The starting design is a 92-residue minibinder set against the A9CJY8-like N-terminal domain-containing protein from Nocardioidaceae.

Target: MSIEKYPETLAVVRLGPGAEVPGWAESSSVFAILATATETTLVCAARSVPTKSRHERPFTAYRVERGTPVPEGARVLSAFDRDWVLVPGADVERAEEEWRRSGQSVEPAVPTTPGEKQK

Starting binder: SIENMIDENGKIAVVIREDGSVVIEYRDKNGNPVRLEITSRREFRRAIRRLFRENGGRASFLVVYVFSDPPRVRLIIFEDVTLEQFERIMMR

Folding the sequences together gives this model.
């Protein structure tokens, strides 16, 4: 099984419940948005986030098969049959080592659409 | 630290392609799969509003924007949101 590593350095931005997407968050820099009754959270390119905004950085994103062990401290976004795991930058080396020991391979991401067959 | 952010089970799936076409997939109240193919913003708005009404005013969605050059996706995950919350993010 392979784990796909995305090259972008990401940030997680908490916007609060009911917040609109900020104007500085151009669509090309946005990786994900989570909206619930109590929060709006933006995951985007770290370079796009104003330094004074409330945020956490850096993170590396990995696309994994459902059921892949999640490293301590990582966050998971589930879409269809795959998960995206956000690993804090300080934990990347340890996370990849743990995955390799579990029999996973970590490879550069191949651009594909989640939940759709490749052409 | 960042906690697990989503649980997609039972969510209404919305796939938005670069050409503007939209596919909506979900299970109706009887558990039957439903697939809607939508080609206009007006149809999309109508479908979304109907889905909110059918779900009692709150619904959960997994929205995926698909791009082809370079291939990538953007995810928007809604958990138990109102139409107003959905529109604030989707219809700006």
């Amino acid at each position: 099984m392979s784990i796909e590593k995305y090259p972008e350095t990401l940030a997680v931005v908490r916007l609060g419940p009911g917040a609109e997407v900020p104007g500085w968050a151009e669509s090309s820099s946005v990786f994900a948005i989570l909206a619930t009754a109590t929060e709006t959270t933006l995951v985007c390119a770290a370079r796009s986030v104003p330094t004074k905004s409330r945020h956490e950085r850096p993170f590396t994103a990995y696309r994994v098969e459902r059921g892949t062990p999640v490293p301590e401290g990582a966050r998971v976004l589930s879409a269809f049959d795959r998960d995206w795991v956000l690993v804090p930058g300080a934990d990347v080396e340890r996370a990849e080592e743990e995955w390799r020991r579990s029999g996973q391979s970590v490879e550069p991401a191949v651009p594909t659409t989640p939940g759709e067959k490749q052409k | 630290s960042i906690e697990n952010m989503i649980d997609e089970n039972g969510k209404i799936a919305v796939v938005i392609r670069e050409d503007g076409s939209v596919v909506i997939e979900y299970r109706d109240k009887n558990g039957n799969p439903v697939r809607l193919e939508i080609t206009s913003r007006r149809e999309f708005r109508r479908a979304i509003r109907r889905l909110f009404r059918e779900n009692g005013g709150r619904a959960s969605f997994l929205v995926v924007y698909v791009f082809s050059d370079p291939p990538r996706v953007r995810l928007i995950i809604f958990e138990d949101v109102t139409l107003e919350q959905f529109e604030r993010i989707m219809m700006r």

The binder's fifth strand pairs with a target strand, L75, I77 and E79 making backbone hydrogen bonds to target F31, I33 and A35. Binder L62 and V64 rest against target F80, and the second helix reaches target G18 and T36. Below, residues are the binder's unless marked as the target's. Structures and outcomes alike come from computational prediction, not measurement.

What does E3->D do to predicted binding? Essentially nothing, so the start remains the running best. Neither acidic side chain holds a steady target contact from this loop position.

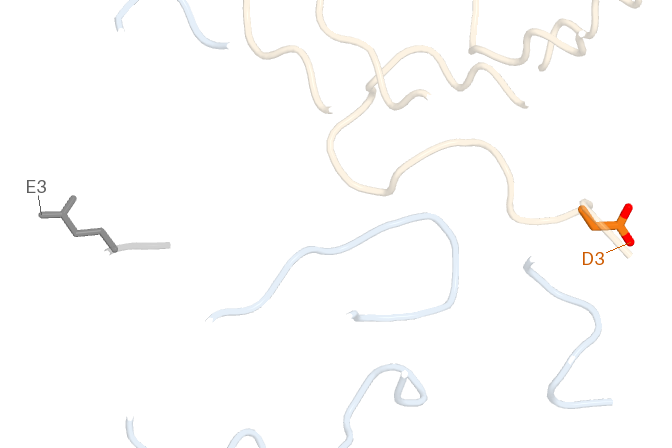
E3->D, with the old side chain gray and the new one orange; target residues, blue in close-ups, are too distant to appear. Throughout, dashed lines are the polar contacts of just the one model drawn; the text counts only contacts that most of the models share.

Is E8->M/V64->F an improvement or a regression over the running best? A large predicted regression. Loop residue 8 loses its salt bridge to target R66, while the larger ring on strand 4 keeps target F80 and adds target P114. The binder shifts, perhaps from crowding, but the mutations' effects cannot be separated.

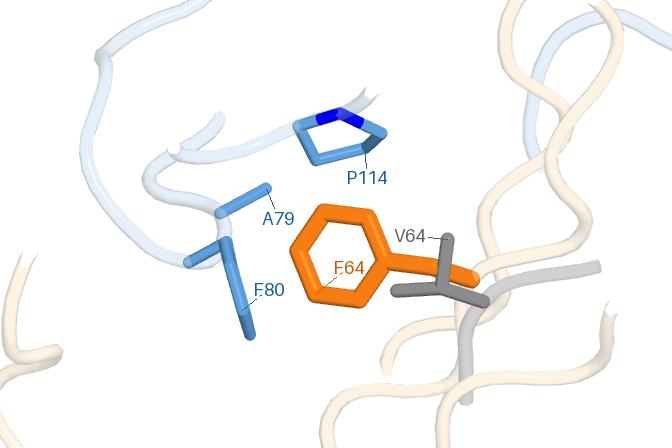
V64->F with target A79, F80 and P114.

Is the I77->L candidate a stronger or weaker binder? Weaker, as modelled. Leucine keeps strand 5 paired and still touches target L34, but the binder moves and E79 loses that same neighbour. Isoleucine, branched next to the backbone, may suit this strand better.

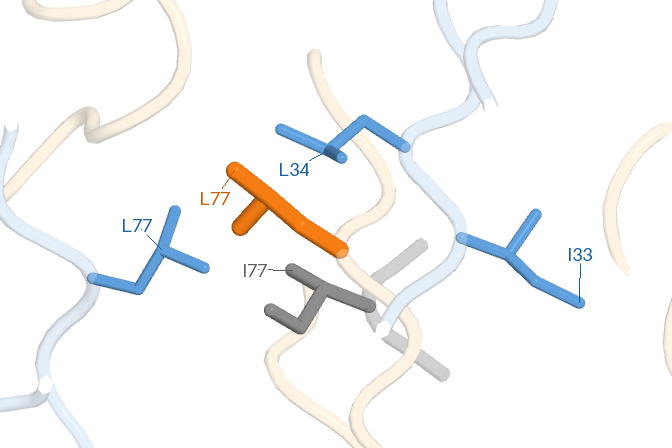
I77->L with target I33, L34 and L77.

Does M5->S/E79->F bind the target more tightly? No, predicted binding is far weaker. Loop position 5 has no steady contact either way. On strand 5, F79 keeps its backbone bond to target A35 but leaves target L34, and the displaced binder loses its helix's hydrogen bonds to target T36 and G18. The bulky ring is a plausible but unproven cause.

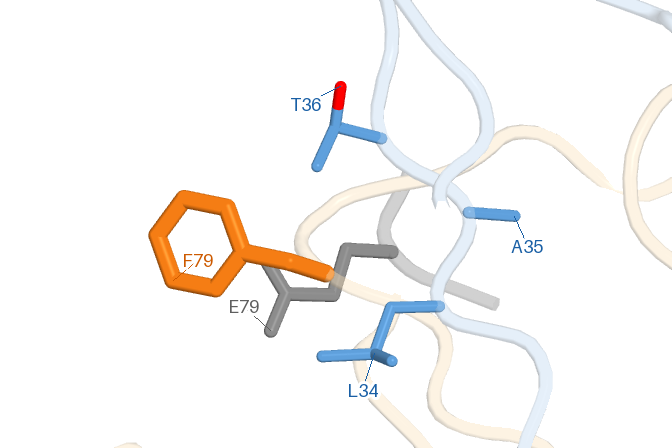
E79->F with target L34, A35 and T36.

How does S1->K affect binding? Hardly at all, by prediction. The terminal serine has no steady partner, and lysine brings like charge near target R63 and R82. New contacts from I2 and M5 to target F80 and D81 may offset any repulsion.

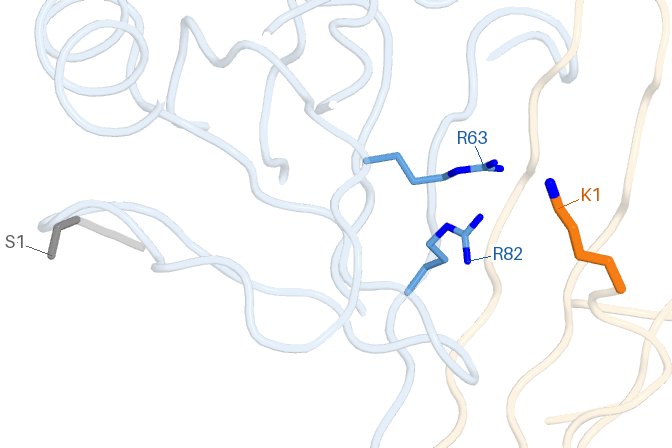
S1->K with target R63 and R82.

Is R92->D a step forward or back? A predicted step back. The last residue gives up its contact with target V21, and as the binder resettles, Q85 loses its bond to target T36, though contacts form elsewhere. Aspartate is probably too short to replace arginine's hydrocarbon stem.

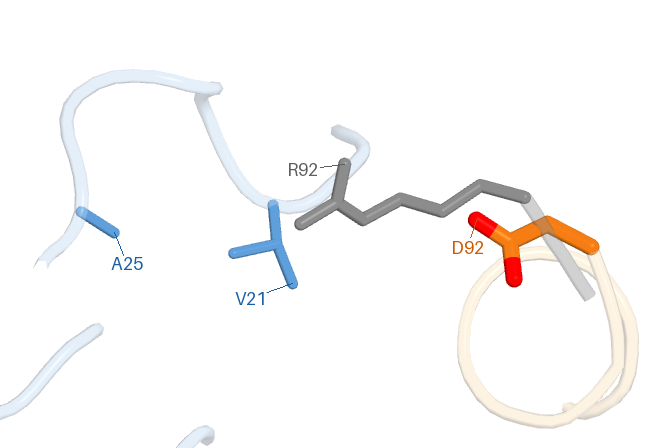
R92->D with target V21 and A25.

Does F78->L/R88->P make a stronger or weaker binder? Weaker, in the prediction. On strand 5, leucine only grazes target A35, where phenylalanine rested. In helix 2, proline loses arginine's contacts with target G18 and E20 and may distort the helix. Either mutation could be responsible.

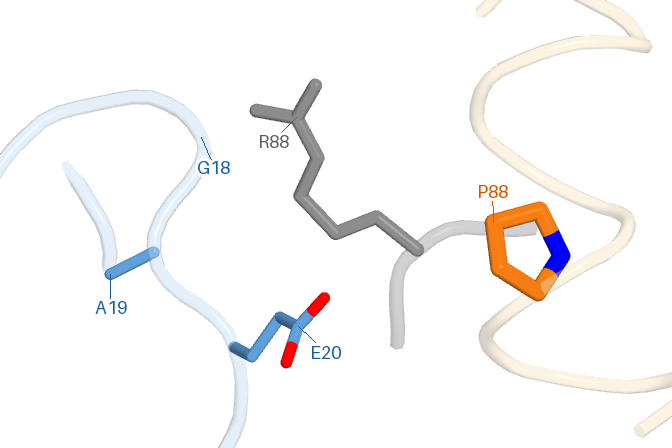
R88->P with target G18, A19 and E20.

Does I2->E/N4->I tighten binding? No, it is predicted to weaken it. Two previously unengaged loop positions find partners: E2 forms salt bridges with target R14 and R75, and I4 meets target L77. These gains leave the decline unexplained.

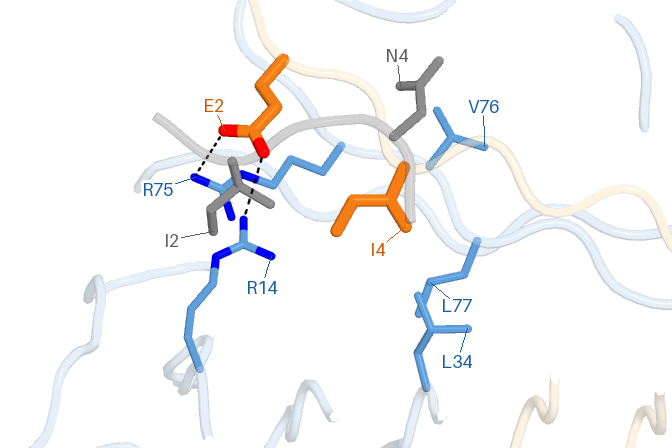
I2->E/N4->I with target R14, L34, R75, V76 and L77.

What does I76->L do to binding? Little or nothing, as computed. Both side chains lie against target I33 from strand 5, so this spot seems to tolerate the swap that position 77 does not.

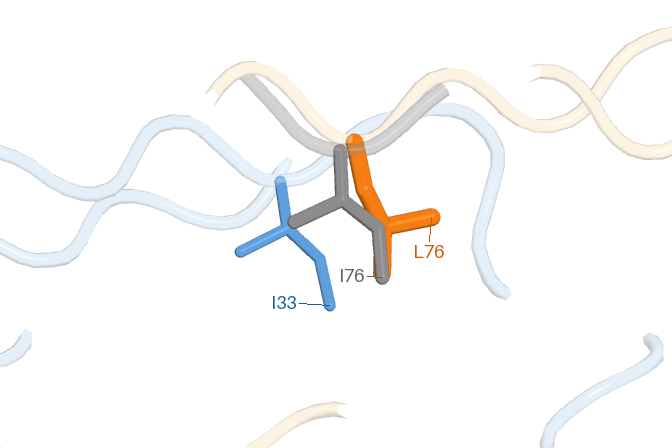
I76->L with target I33.

Is I6->N an improvement or a regression? A predicted improvement, and it becomes the running best. Isoleucine has no steady contact here, whereas asparagine hydrogen-bonds to the backbone of target S78. S1 also gains bonds to target E72 and G73, and I2 meets target V70, suggesting that one polar anchor settles the whole N-terminal loop.

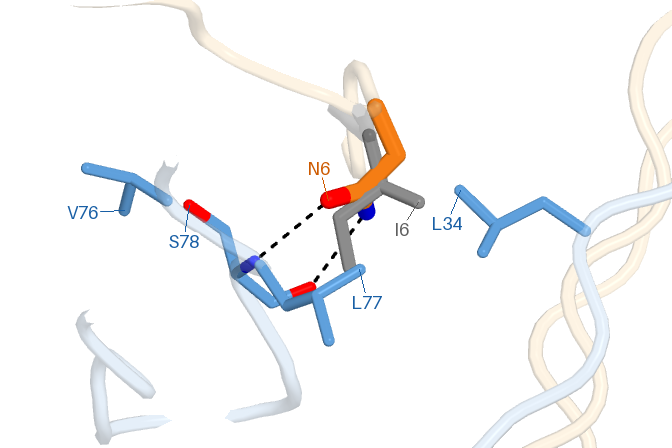
I6->N with target L34, V76, L77 and S78.

Is N4->G/R88->K stronger or weaker than the running best? Weaker, by prediction. Lysine preserves the helix's contacts with target G18 and E20, but glycine loses a faint touch on target V76, and S1 and E3 lose backbone bonds to the target. Added loop flexibility may be to blame, though glycine is not tested alone.

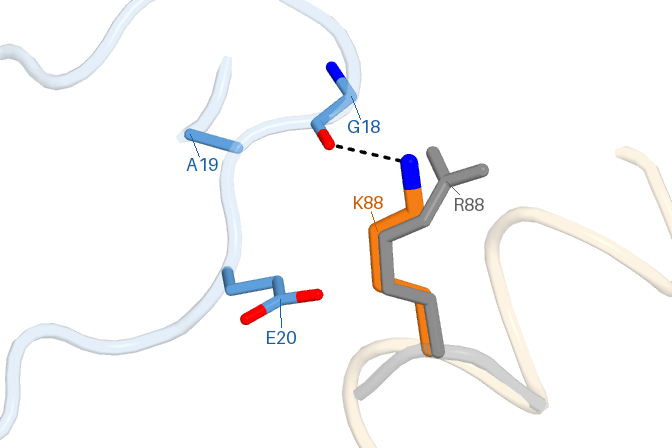
R88->K with target G18, A19 and E20.

Does the N6->W candidate bind more tightly? No, modelled binding is weaker. Tryptophan forfeits the bond to target S78 and merely brushes target F80, while S1 and I2 lose their holds. This fits a need for a small polar group here.

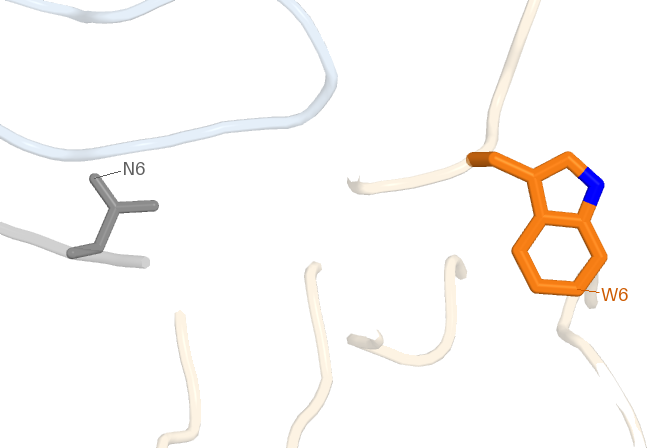
N6->W, with no target residue near enough to draw.

What is the effect of K11->R? It impairs predicted binding. Lysine has no steady contact from this loop, and arginine only skims target S78. The binder shifts and S1 and I2 lose contacts, possibly because arginine disturbs the region where N6 docks.

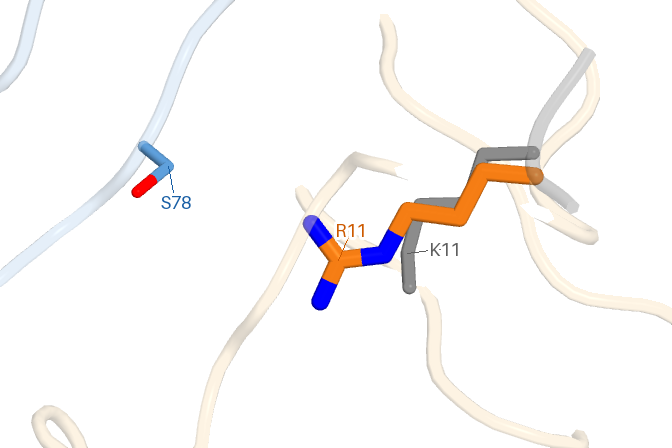
K11->R with target S78.

Is N6->V/E8->P a gain or a loss for binding? A predicted loss. Valine drops the bond to target S78, and proline drops glutamate's contacts with target R66, S78 and F80. The loop's tip also leaves target V70, E72 and G73. This candidate alone cannot apportion the blame.

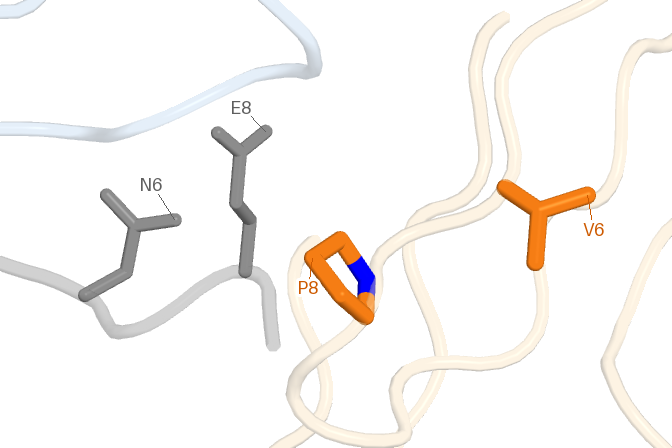
N6->V/E8->P, with no target residue near enough to draw.

Is E8->P alone stronger or weaker? Stronger, as predicted, and it joins N6 in the running best. Proline only brushes target R66 and S78, giving up a salt bridge and a hydrogen bond, so contacts do not explain the gain. Its ring may stiffen the loop in a useful shape. The previous loss now points to N6->V.

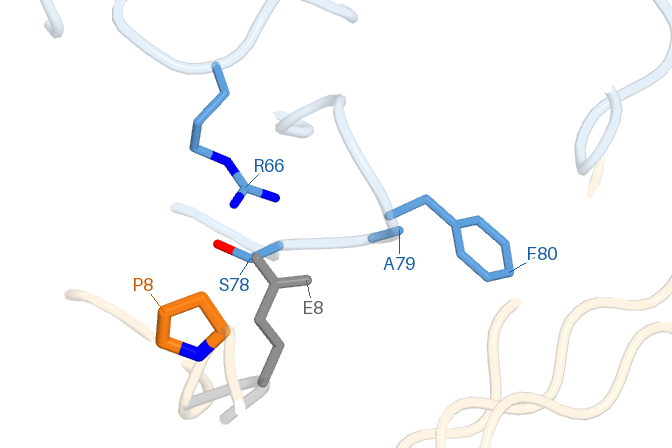
E8->P with target R66, S78, A79 and F80.

Does S1->D/I76->V hold the target more tightly? No, computed binding is far weaker. Valine on strand 5 still meets target I33, but residue 1 loses its bonds to target E72 and G73, and I2 and E3 lose contacts too. Aspartate may be repelled by target E72, although a cost from the smaller valine cannot be excluded.

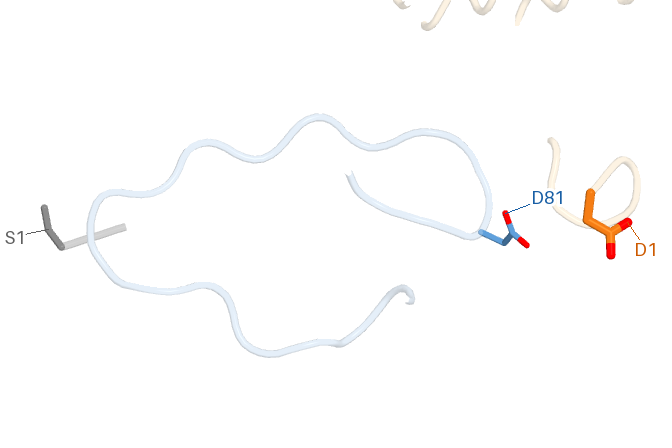
S1->D with target D81.

What does S1->R/P71->G do to binding? It improves predicted binding, and both mutations enter the running best. R1 keeps the backbone bonds to target E72 and G73, and its charge may suit that glutamate. Loop residue 71 trades its contact with target P111 for glancing ones, while V73 gains a backbone bond to target S29 and meets target Y6 and V30. Glycine may let the strand pairing extend, but neither mutation can be credited alone.

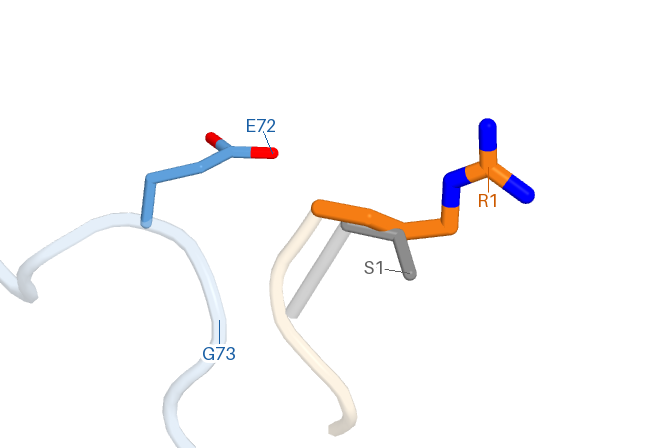
S1->R with target E72 and G73.

Is V73->Q an improvement or a regression? Neither: it is predicted to be on par and is not kept. Glutamine retains strand 5's backbone bonds and the contacts with target Y6 and W84. New hydrogen bonds to target Y6 and R63 may balance the lost contact with target V30.

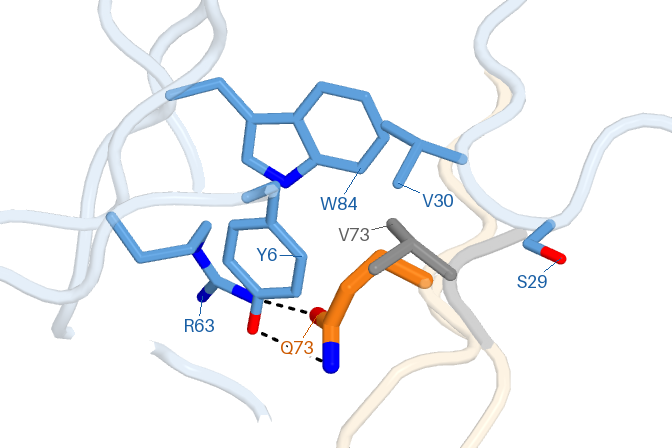
V73->Q with target Y6, S29, V30, R63 and W84.

Is the E3->M candidate a stronger or weaker binder? Weaker, as modelled. By now E3 makes a salt bridge with target R75 and backbone bonds to target A74 and V76. Methionine keeps none of these, and neighbouring loop contacts go too, suggesting that the charge helps hold the docked loop.

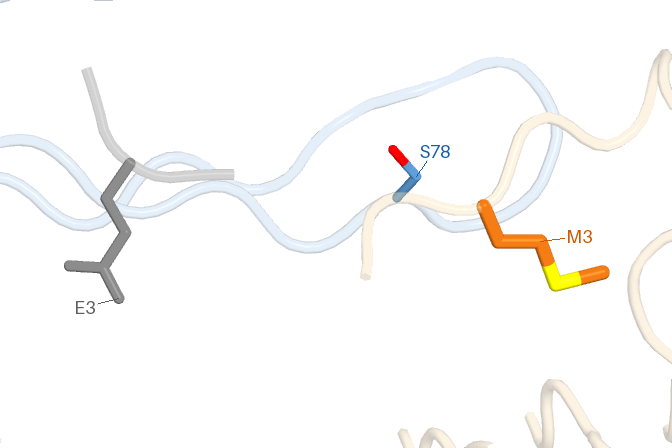
E3->M with target S78.

The best design overall carries S1->R/I6->N/E8->P/P71->G and ranks far above the start, with a confidently predicted interface.

Final binder: RIENMNDPNGKIAVVIREDGSVVIEYRDKNGNPVRLEITSRREFRRAIRRLFRENGGRASFLVVYVFSDPGRVRLIIFEDVTLEQFERIMMR

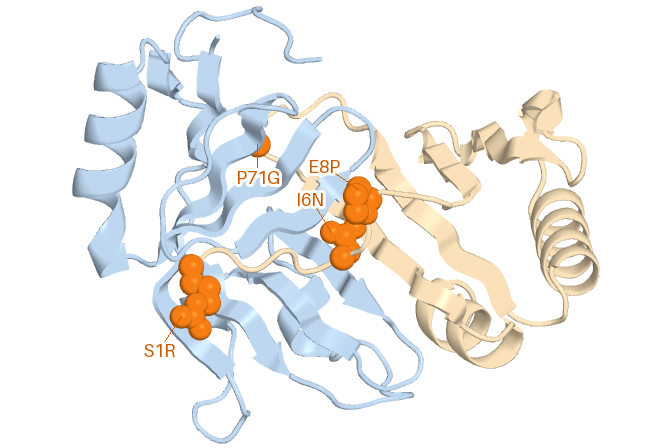
The final complex, with the target pale blue, the binder pale orange and the side chains that differ from the start as orange spheres.

The predictions favor a binder that pairs backbones with this target in two places. Strand 5 runs along target S29 to A35, with hydrophobic side chains at positions 75 to 78. Isoleucine is preferred to leucine at 77, whereas 76 accepts either and 73 accepts valine or glutamine. L62 and V64 cover target F80, and Q85 and R88 offer hydrogen bonds to the target's backbone.

The N-terminal loop supplies the second pairing, along target E72 to S78. It fares best with an acid at 3 facing target R75, asparagine at 6 and proline at 8. Arginine at 1 and glycine at 71 are favored as a pair.

The predictions disfavor hydrophobic replacements at 3 and 6, arginine at 11 and aspartate at 92. Phenylalanine at 64 or 79, aspartate at 1, glycine at 4 and proline at 88 are also suspect, though each appears only alongside another mutation.